User: The target is a Myb/SANT-like domain-containing protein from Kingdonia uniflora, and the binder is a 64-residue minibinder.

Target: MPPNNRKAQQDPNQDTPKHAKQLNGEMLYTYLALCKRELDTSKDAGSGLSKASWAEIREEYNAKFNQTHELKYFSNVWFYQKAKYNAWRWLLRRTENGFNAETRTFHLSPEEWDALIKINENVSTFRKGGLLHEDLMEAIFANKVAIEHV

Starting design: MITIETFINEYGQEYIEIRVAGKIFKLPREFFEAFGEDDTEEEVLESIEILAKLNPSIVEEFPE

This is the structural model for those sequences.
Amino acid sequence: MPPNNRKAQQDPNQDTPKHAKQLNGEMLYTYLALCKRELDTSKDAGSGLSKASWAEIREEYNAKFNQTHELKYFSNVWFYQKAKYNAWRWLLRRTENGFNAETRTFHLSPEEWDALIKINENVSTFRKGGLLHEDLMEAIFANKVAIEHV
Amino acid sequence: MITIETFINEYGQEYIEIRVAGKIFKLPREFFEAFGEDDTEEEVLESIEILAKLNPSIVEEFPE
Repeated sequence: MPPNNRKAQQDPNQDTPKHAKQLNGEMLYTYLALCKRELDTSKDAGSGLSKASWAEIREEYNAKFNQTHELKYFSNVWFYQKAKYNAWRWLLRRTENGFNAETRTFHLSPEEWDALIKINENVSTFRKGGLLHEDLMEAIFANKVAIEHV
Repeated sequence: MITIETFINEYGQEYIEIRVAGKIFKLPREFFEAFGEDDTEEEVLESIEILAKLNPSIVEEFPE
């Protein structure tokens, strides 16, 4: 059954570390960089990475950070990051003049944020800051749309 | 038996409900792609657990 455009709620931007236990810092960058490398190497990964690519990402990521994540971990992180990127693009399109390039955030009132989140819950993460690693995220997830200036 | 159904809330937001292992899990619609038609109950539960660890607010659990 095909999805509609509206998304359910997401609220990862709490100040408490336990409630926002996401990939961060070097771990997030390394994950994204590994994904990008595999995309560049395969060139046939139109909608996603192959099982072989996930195996390579798993091996290198786990070795670097001394972790034991399974393949499902990496594929689920992919879908999570893809959802964040798509929400970011949606937000950019709907708020054409609200973006502050210096802070890489949107200057919207609480009422404007509430209205946007009501339509697309996935944008709530951007109330306190823009998309991290935007250029790399675009390189990975901008499947069929021309990449803006990276 | 695993069922995944798409719903729209009163605000027009799409979400999915996944019925698995006697429980109902509610997630945003975009995570539908994380669940393959051939996934086992164990695989579905594993993905839900991973997504919830990445962001607890995107997964709600209900008894069936």

How does this design sit?

Reply: It lays two helices against a helical face of the target. From the first, Phe31, Glu33 and Ala34 gather around target Phe79. From the second, Ser47, Ile50, Leu51 and Leu54 cover target Tyr73, Asn76, Val77 and Tyr80. Between them, binder Asp39 forms a salt bridge with target Lys72. All structures and outcomes here are computed, not measured.

User: Does F31Y, in the first helix, gain or lose affinity?

Reply: It gains a great deal of predicted affinity and becomes the working design. The ring stays against target Tyr80 and Ala83, and in a shifted pose the added hydroxyl hydrogen-bonds to target Asn122. Tyrosine plausibly suits a nonpolar patch with a polar rim.

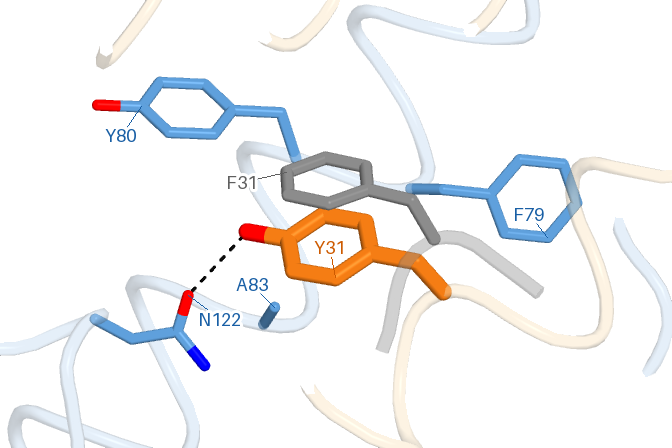
F31Y, with the old side chain gray, the new one orange, and target Phe79, Tyr80, Ala83 and Asn122 blue. Each close-up shows one of several predicted models, with close polar atoms joined by dashes; the text counts only contacts that most of the models share.

User: Rate L51F with K53D, in the second helix, as positive, negative or null for affinity.

Reply: Positive, the predictions say, and both carry forward. Leu51 touched target Asn76, while the larger phenylalanine also reaches Tyr80. Position 53 only grazes a target loop before and after. Binder Pro28 and Glu30 also pick up target Asn122. Neither mutation can take sole credit.

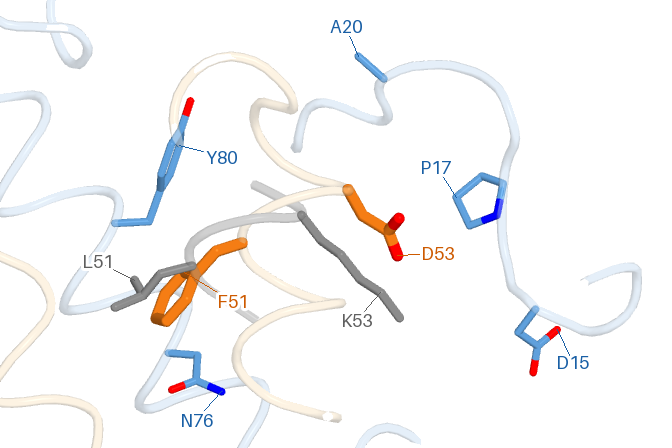
L51F and K53D, with target Asp15, Pro17, Ala20, Asn76 and Tyr80.

User: Would you expect F51V to help this binder engage the target?

Reply: No, it should hinder engagement severely, so Phe51 stays. The ring rested on target Asn76 and Tyr80, whereas the variant cannot be placed reliably. Valine may be too short, and its branching suits helices poorly.

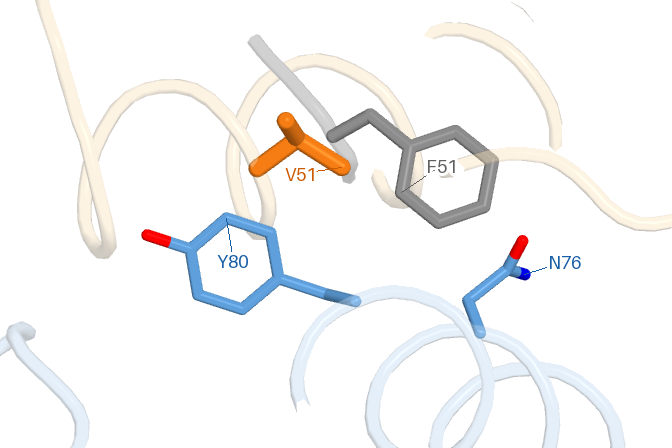
F51V, with target Asn76 and Tyr80.

User: Does K23Q, in the third strand, gain or lose affinity?

Reply: Neither; predicted affinity is conserved, and Lys23 stays. Neither side chain makes lasting contact with the target. Binder Tyr31 loses its hydrogen bond to target Asn122 at no evident cost.

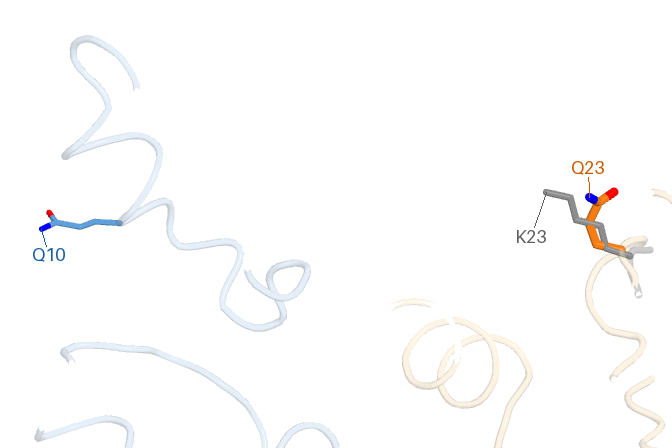
K23Q, with target Gln10.

User: How do you rate F51L together with L54Q?

Reply: Null, most likely, so the working design stands. Leu51 gives up target Tyr80 and Gln54 gives up target Val77, but the pose shifts, bringing binder Tyr31 and Ile58 against target Asn122. These changes may offset one another.

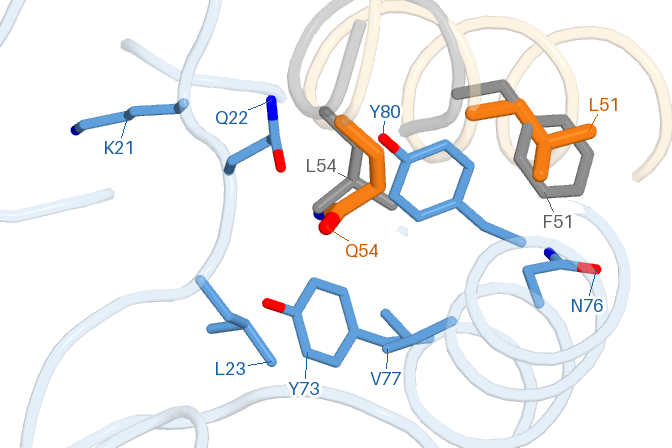
F51L and L54Q, with target Lys21, Gln22, Leu23, Tyr73, Asn76, Val77 and Tyr80.

User: Should E30D, in the first helix, help engagement?

Reply: Yes, it should help, and it joins the working design. Both acids touch target Ala83 and hydrogen-bond to Asn122, but binder Tyr31 now also leans on that asparagine. Being one carbon shorter, aspartate may let this corner fit more closely.

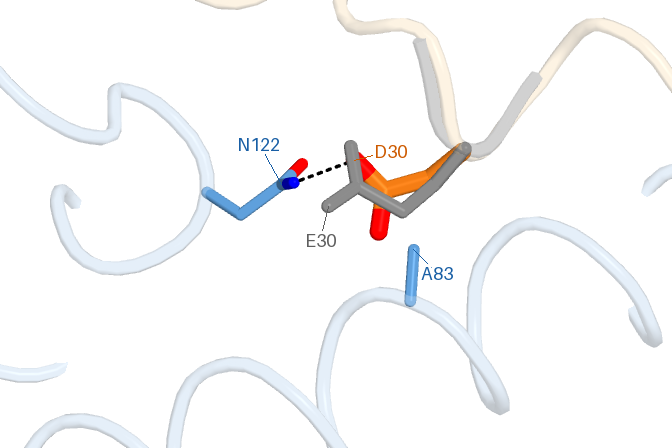
E30D, with target Ala83 and Asn122.

User: Does P28Y, in the third strand, raise or lower affinity?

Reply: It lowers predicted affinity sharply and is dropped. Proline rested on target Asn122. Tyrosine adds target Asn120 and Glu121, bonding to the latter's backbone, but binder Asp30 and Asn55 lose their hydrogen bonds to target Asn122 and Ser124. Its bulk seems to disrupt more than it adds.

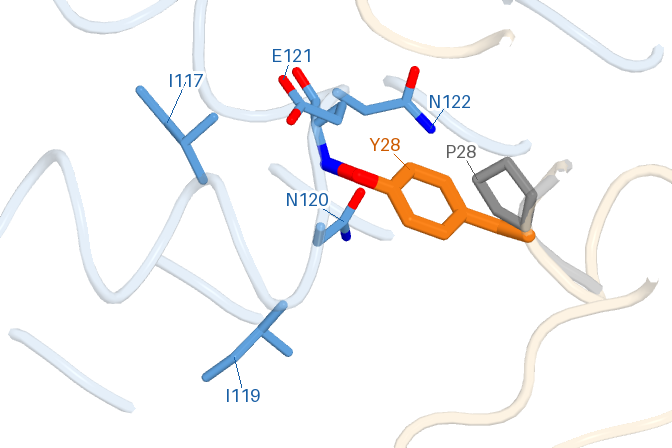
P28Y, with target Ile117, Ile119, Asn120, Glu121 and Asn122.

User: Rate the round that pairs Y11M with A34I.

Reply: Strongly negative, most likely, and neither is kept. In a binder loop, methionine loses tyrosine's contact with target Ile119. Ile34 retains target Phe79 and reaches Asn76, but lacks alanine's backbone hydrogen bond to target Lys72. Either mutation could be responsible.

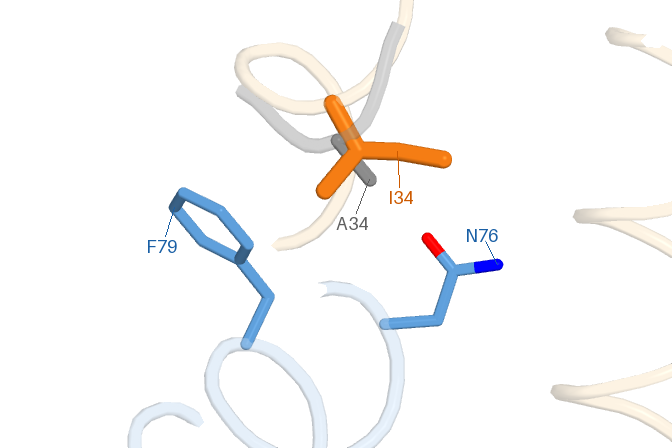
A34I, with target Asn76 and Phe79.

User: Would P28R with D30A help?

Reply: No, the pair should hinder engagement greatly and is set aside. Arg28 trades packing against target Asn122 for a hydrogen bond to Asn120. Ala30 cannot make aspartate's bond to target Asn122 and only brushes Ala83. Releasing Asn122 is a plausible cause, though the two effects cannot be separated.

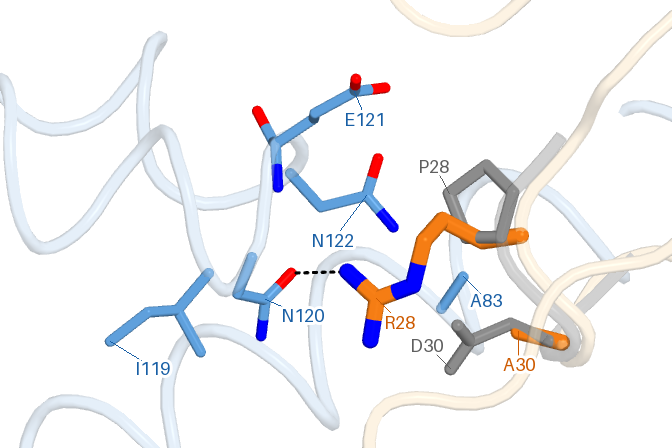
P28R and D30A, with target Ala83, Ile119, Asn120, Glu121 and Asn122.

User: Does S47N, in the second helix, gain or lose affinity?

Reply: It loses heavily in the predictions, so Ser47 remains. Asparagine still hydrogen-bonds to target Asn76 and also touches Lys72, so the contacts do not explain the loss. Space may simply be tight.

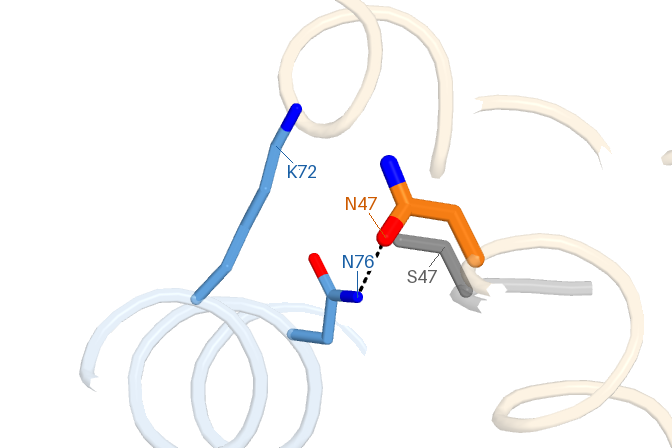
S47N, with target Lys72 and Asn76.

User: Is A34R positive, negative or null?

Reply: Very negative, by prediction, and Ala34 stays. Arginine keeps target Phe79 but loses the backbone bond to Lys72. The pose shifts: despite new contacts elsewhere, binder Asp30 leaves target Ala83 and Asn122, and binder Tyr31 leaves target Tyr80. A long side chain probably cannot fit without moving the helix.

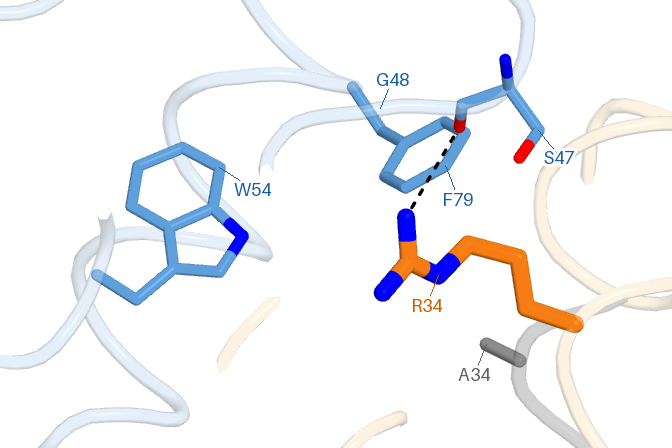
A34R, with the old binder laid onto the new pose, and target Ser47, Gly48, Trp54 and Phe79.

User: Would you expect Q13S, in the second strand, to help?

Reply: No, predicted engagement seems unaffected, and Gln13 is retained. Serine replaces packing against target Ile119 with a hydrogen bond to its backbone. Binder Tyr31 loses its hold on target Asn122, again suggesting that this bond is only part of tyrosine's value.

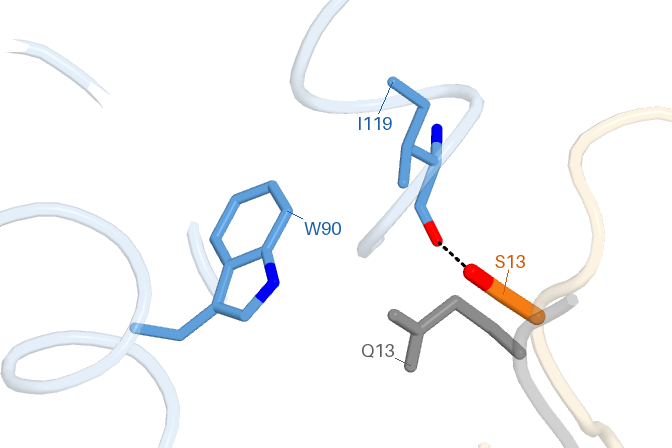
Q13S, with target Trp90 and Ile119.

User: Does E46Q, in the second helix, gain or lose affinity?

Reply: Neither; computed affinity holds, and Glu46 stays. Glutamate skims target His19 and glutamine skims target Glu70, so this peripheral charge appears to matter little.

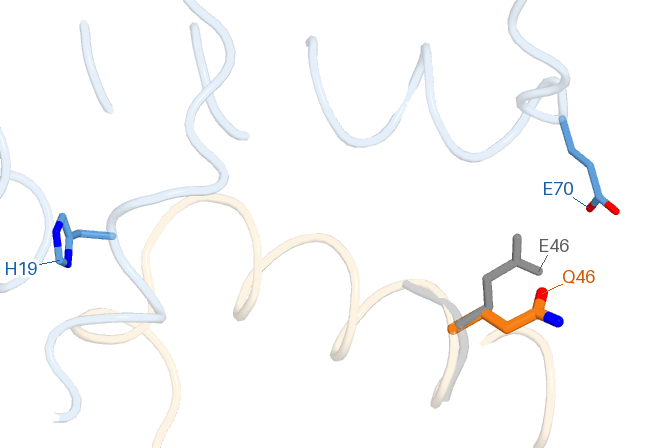
E46Q, with target His19 and Glu70.

User: Rate Y11V combined with E33I.

Reply: Strongly negative, most likely, so neither carries forward. Val11 loses target Ile119. Glu33 lay against target Phe79 and formed a salt bridge with Lys82, whereas uncharged isoleucine meets the target's own Ser47 in a different pose. Both rounds replacing binder Tyr11 fare badly, but neither isolates it.

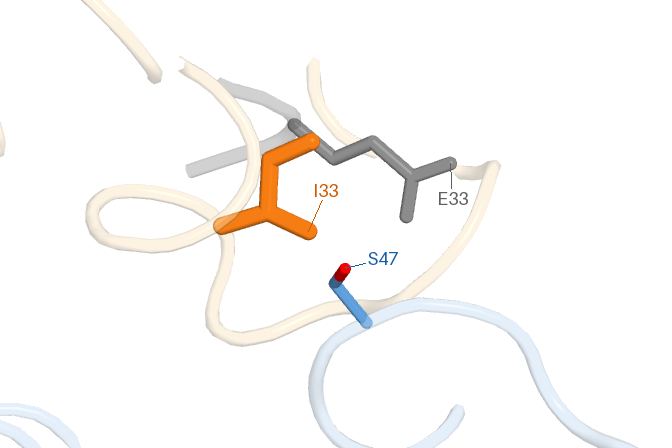
E33I, with the old binder laid onto the new pose, and target Ser47.

User: Would the reversion Y31F help engagement?

Reply: No, it should hinder it badly, and Tyr31 stays. Tyrosine touched target Phe79, Tyr80, Ala83 and Asn122, hydrogen-bonding to the last. With phenylalanine, no dependable arrangement emerges, so the hydroxyl still appears important alongside the later mutations.

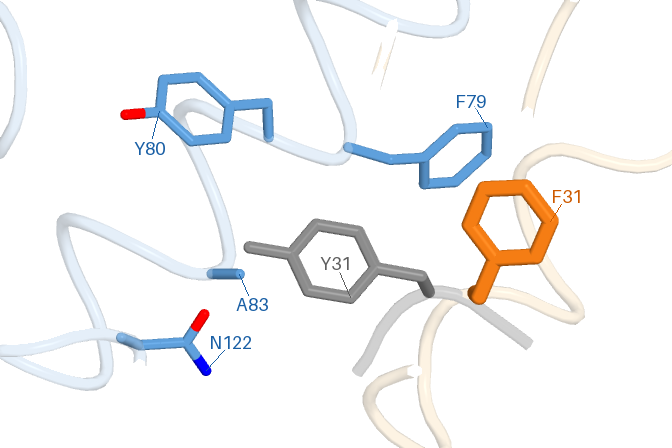
Y31F laid onto the earlier design's pose, with target Phe79, Tyr80, Ala83 and Asn122.

User: Does S47Q gain or lose affinity?

Reply: It loses much of its predicted affinity and is discarded. Glutamine touches target Lys72 but forfeits serine's hydrogen bond to Asn76, while binder Glu60 comes near the like-charged target Glu121. Both larger amides fare poorly, suggesting that serine's small size matters.

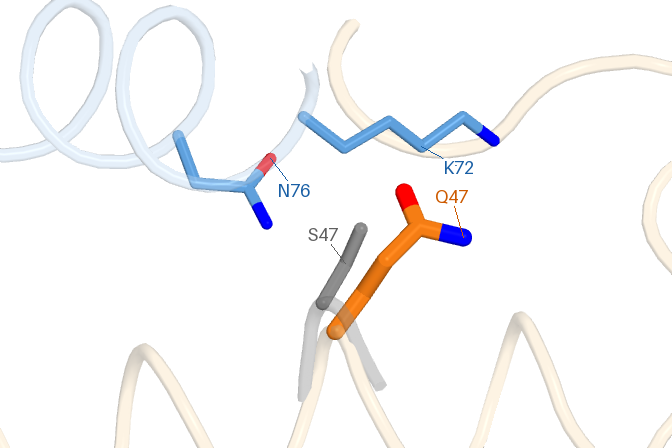
S47Q, with target Lys72 and Asn76.

User: How do you rate D39Q, in the loop between the helices?

Reply: Very negative in the predictions, so Asp39 remains. The salt bridge to target Lys72 dwindles to a glancing touch. As the pose shifts, binder Ala34 loses its bond to that lysine and binder Tyr31 leaves target Asn122. The charge pair probably helps position the whole binder.

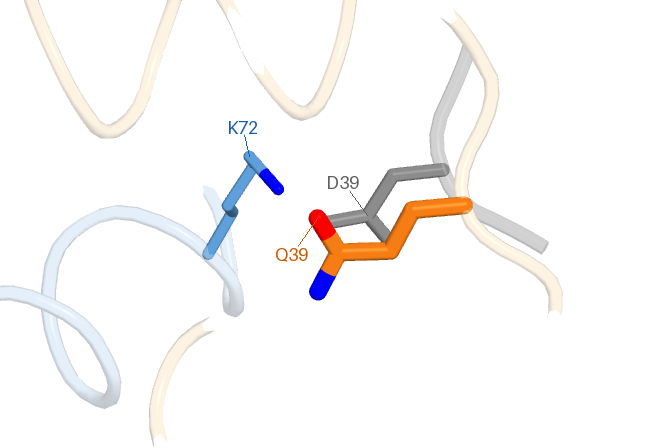
D39Q, with target Lys72.

User: Would you expect D39Y to help?

Reply: No, it should hinder engagement severely, and it is not adopted. Tyrosine cannot form aspartate's salt bridge with target Lys72, and the variant finds no convincing placement. That also fits a need for negative charge here.

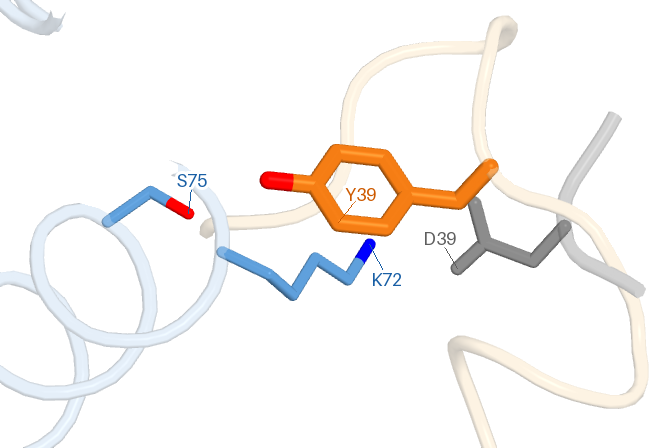
D39Y laid onto the earlier design's pose, with target Lys72 and Ser75.

User: Which design is best overall?

Reply: The one carrying E30D, F31Y, L51F and K53D, which has a confidently modelled interface and is predicted to bind far better than the start.

Final design: MITIETFINEYGQEYIEIRVAGKIFKLPRDYFEAFGEDDTEEEVLESIEIFADLNPSIVEEFPE

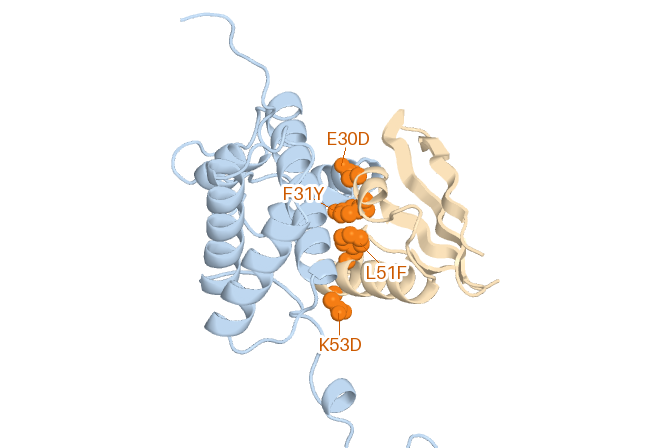
The final complex, with the target pale blue, the binder pale orange, and side chains that differ from the start as orange spheres.

User: What does this target want from a binder?

Reply: The predictions favor tyrosine at binder position 31, between the target's Phe79, Tyr80 and Ala83 patch and its Asn122, with a short acid at 30. They also favor aspartate at 39 for target Lys72 and a small hydrogen-bonding serine at 47 for target Asn76. Position 51 suits a sizeable hydrophobic side chain such as phenylalanine, though leucine is tolerated alongside Gln54. Compact Pro28 and Ala34 look worth keeping in the binder, as do Tyr11 and Glu33, although those two change only in paired mutations.

Binder positions 13, 23 and 46 tolerate the polar swaps tried. The predictions disfavor bulk at 28, 34 or 47, valine at 51, and removing either the charge at 39 or the hydroxyl at 31.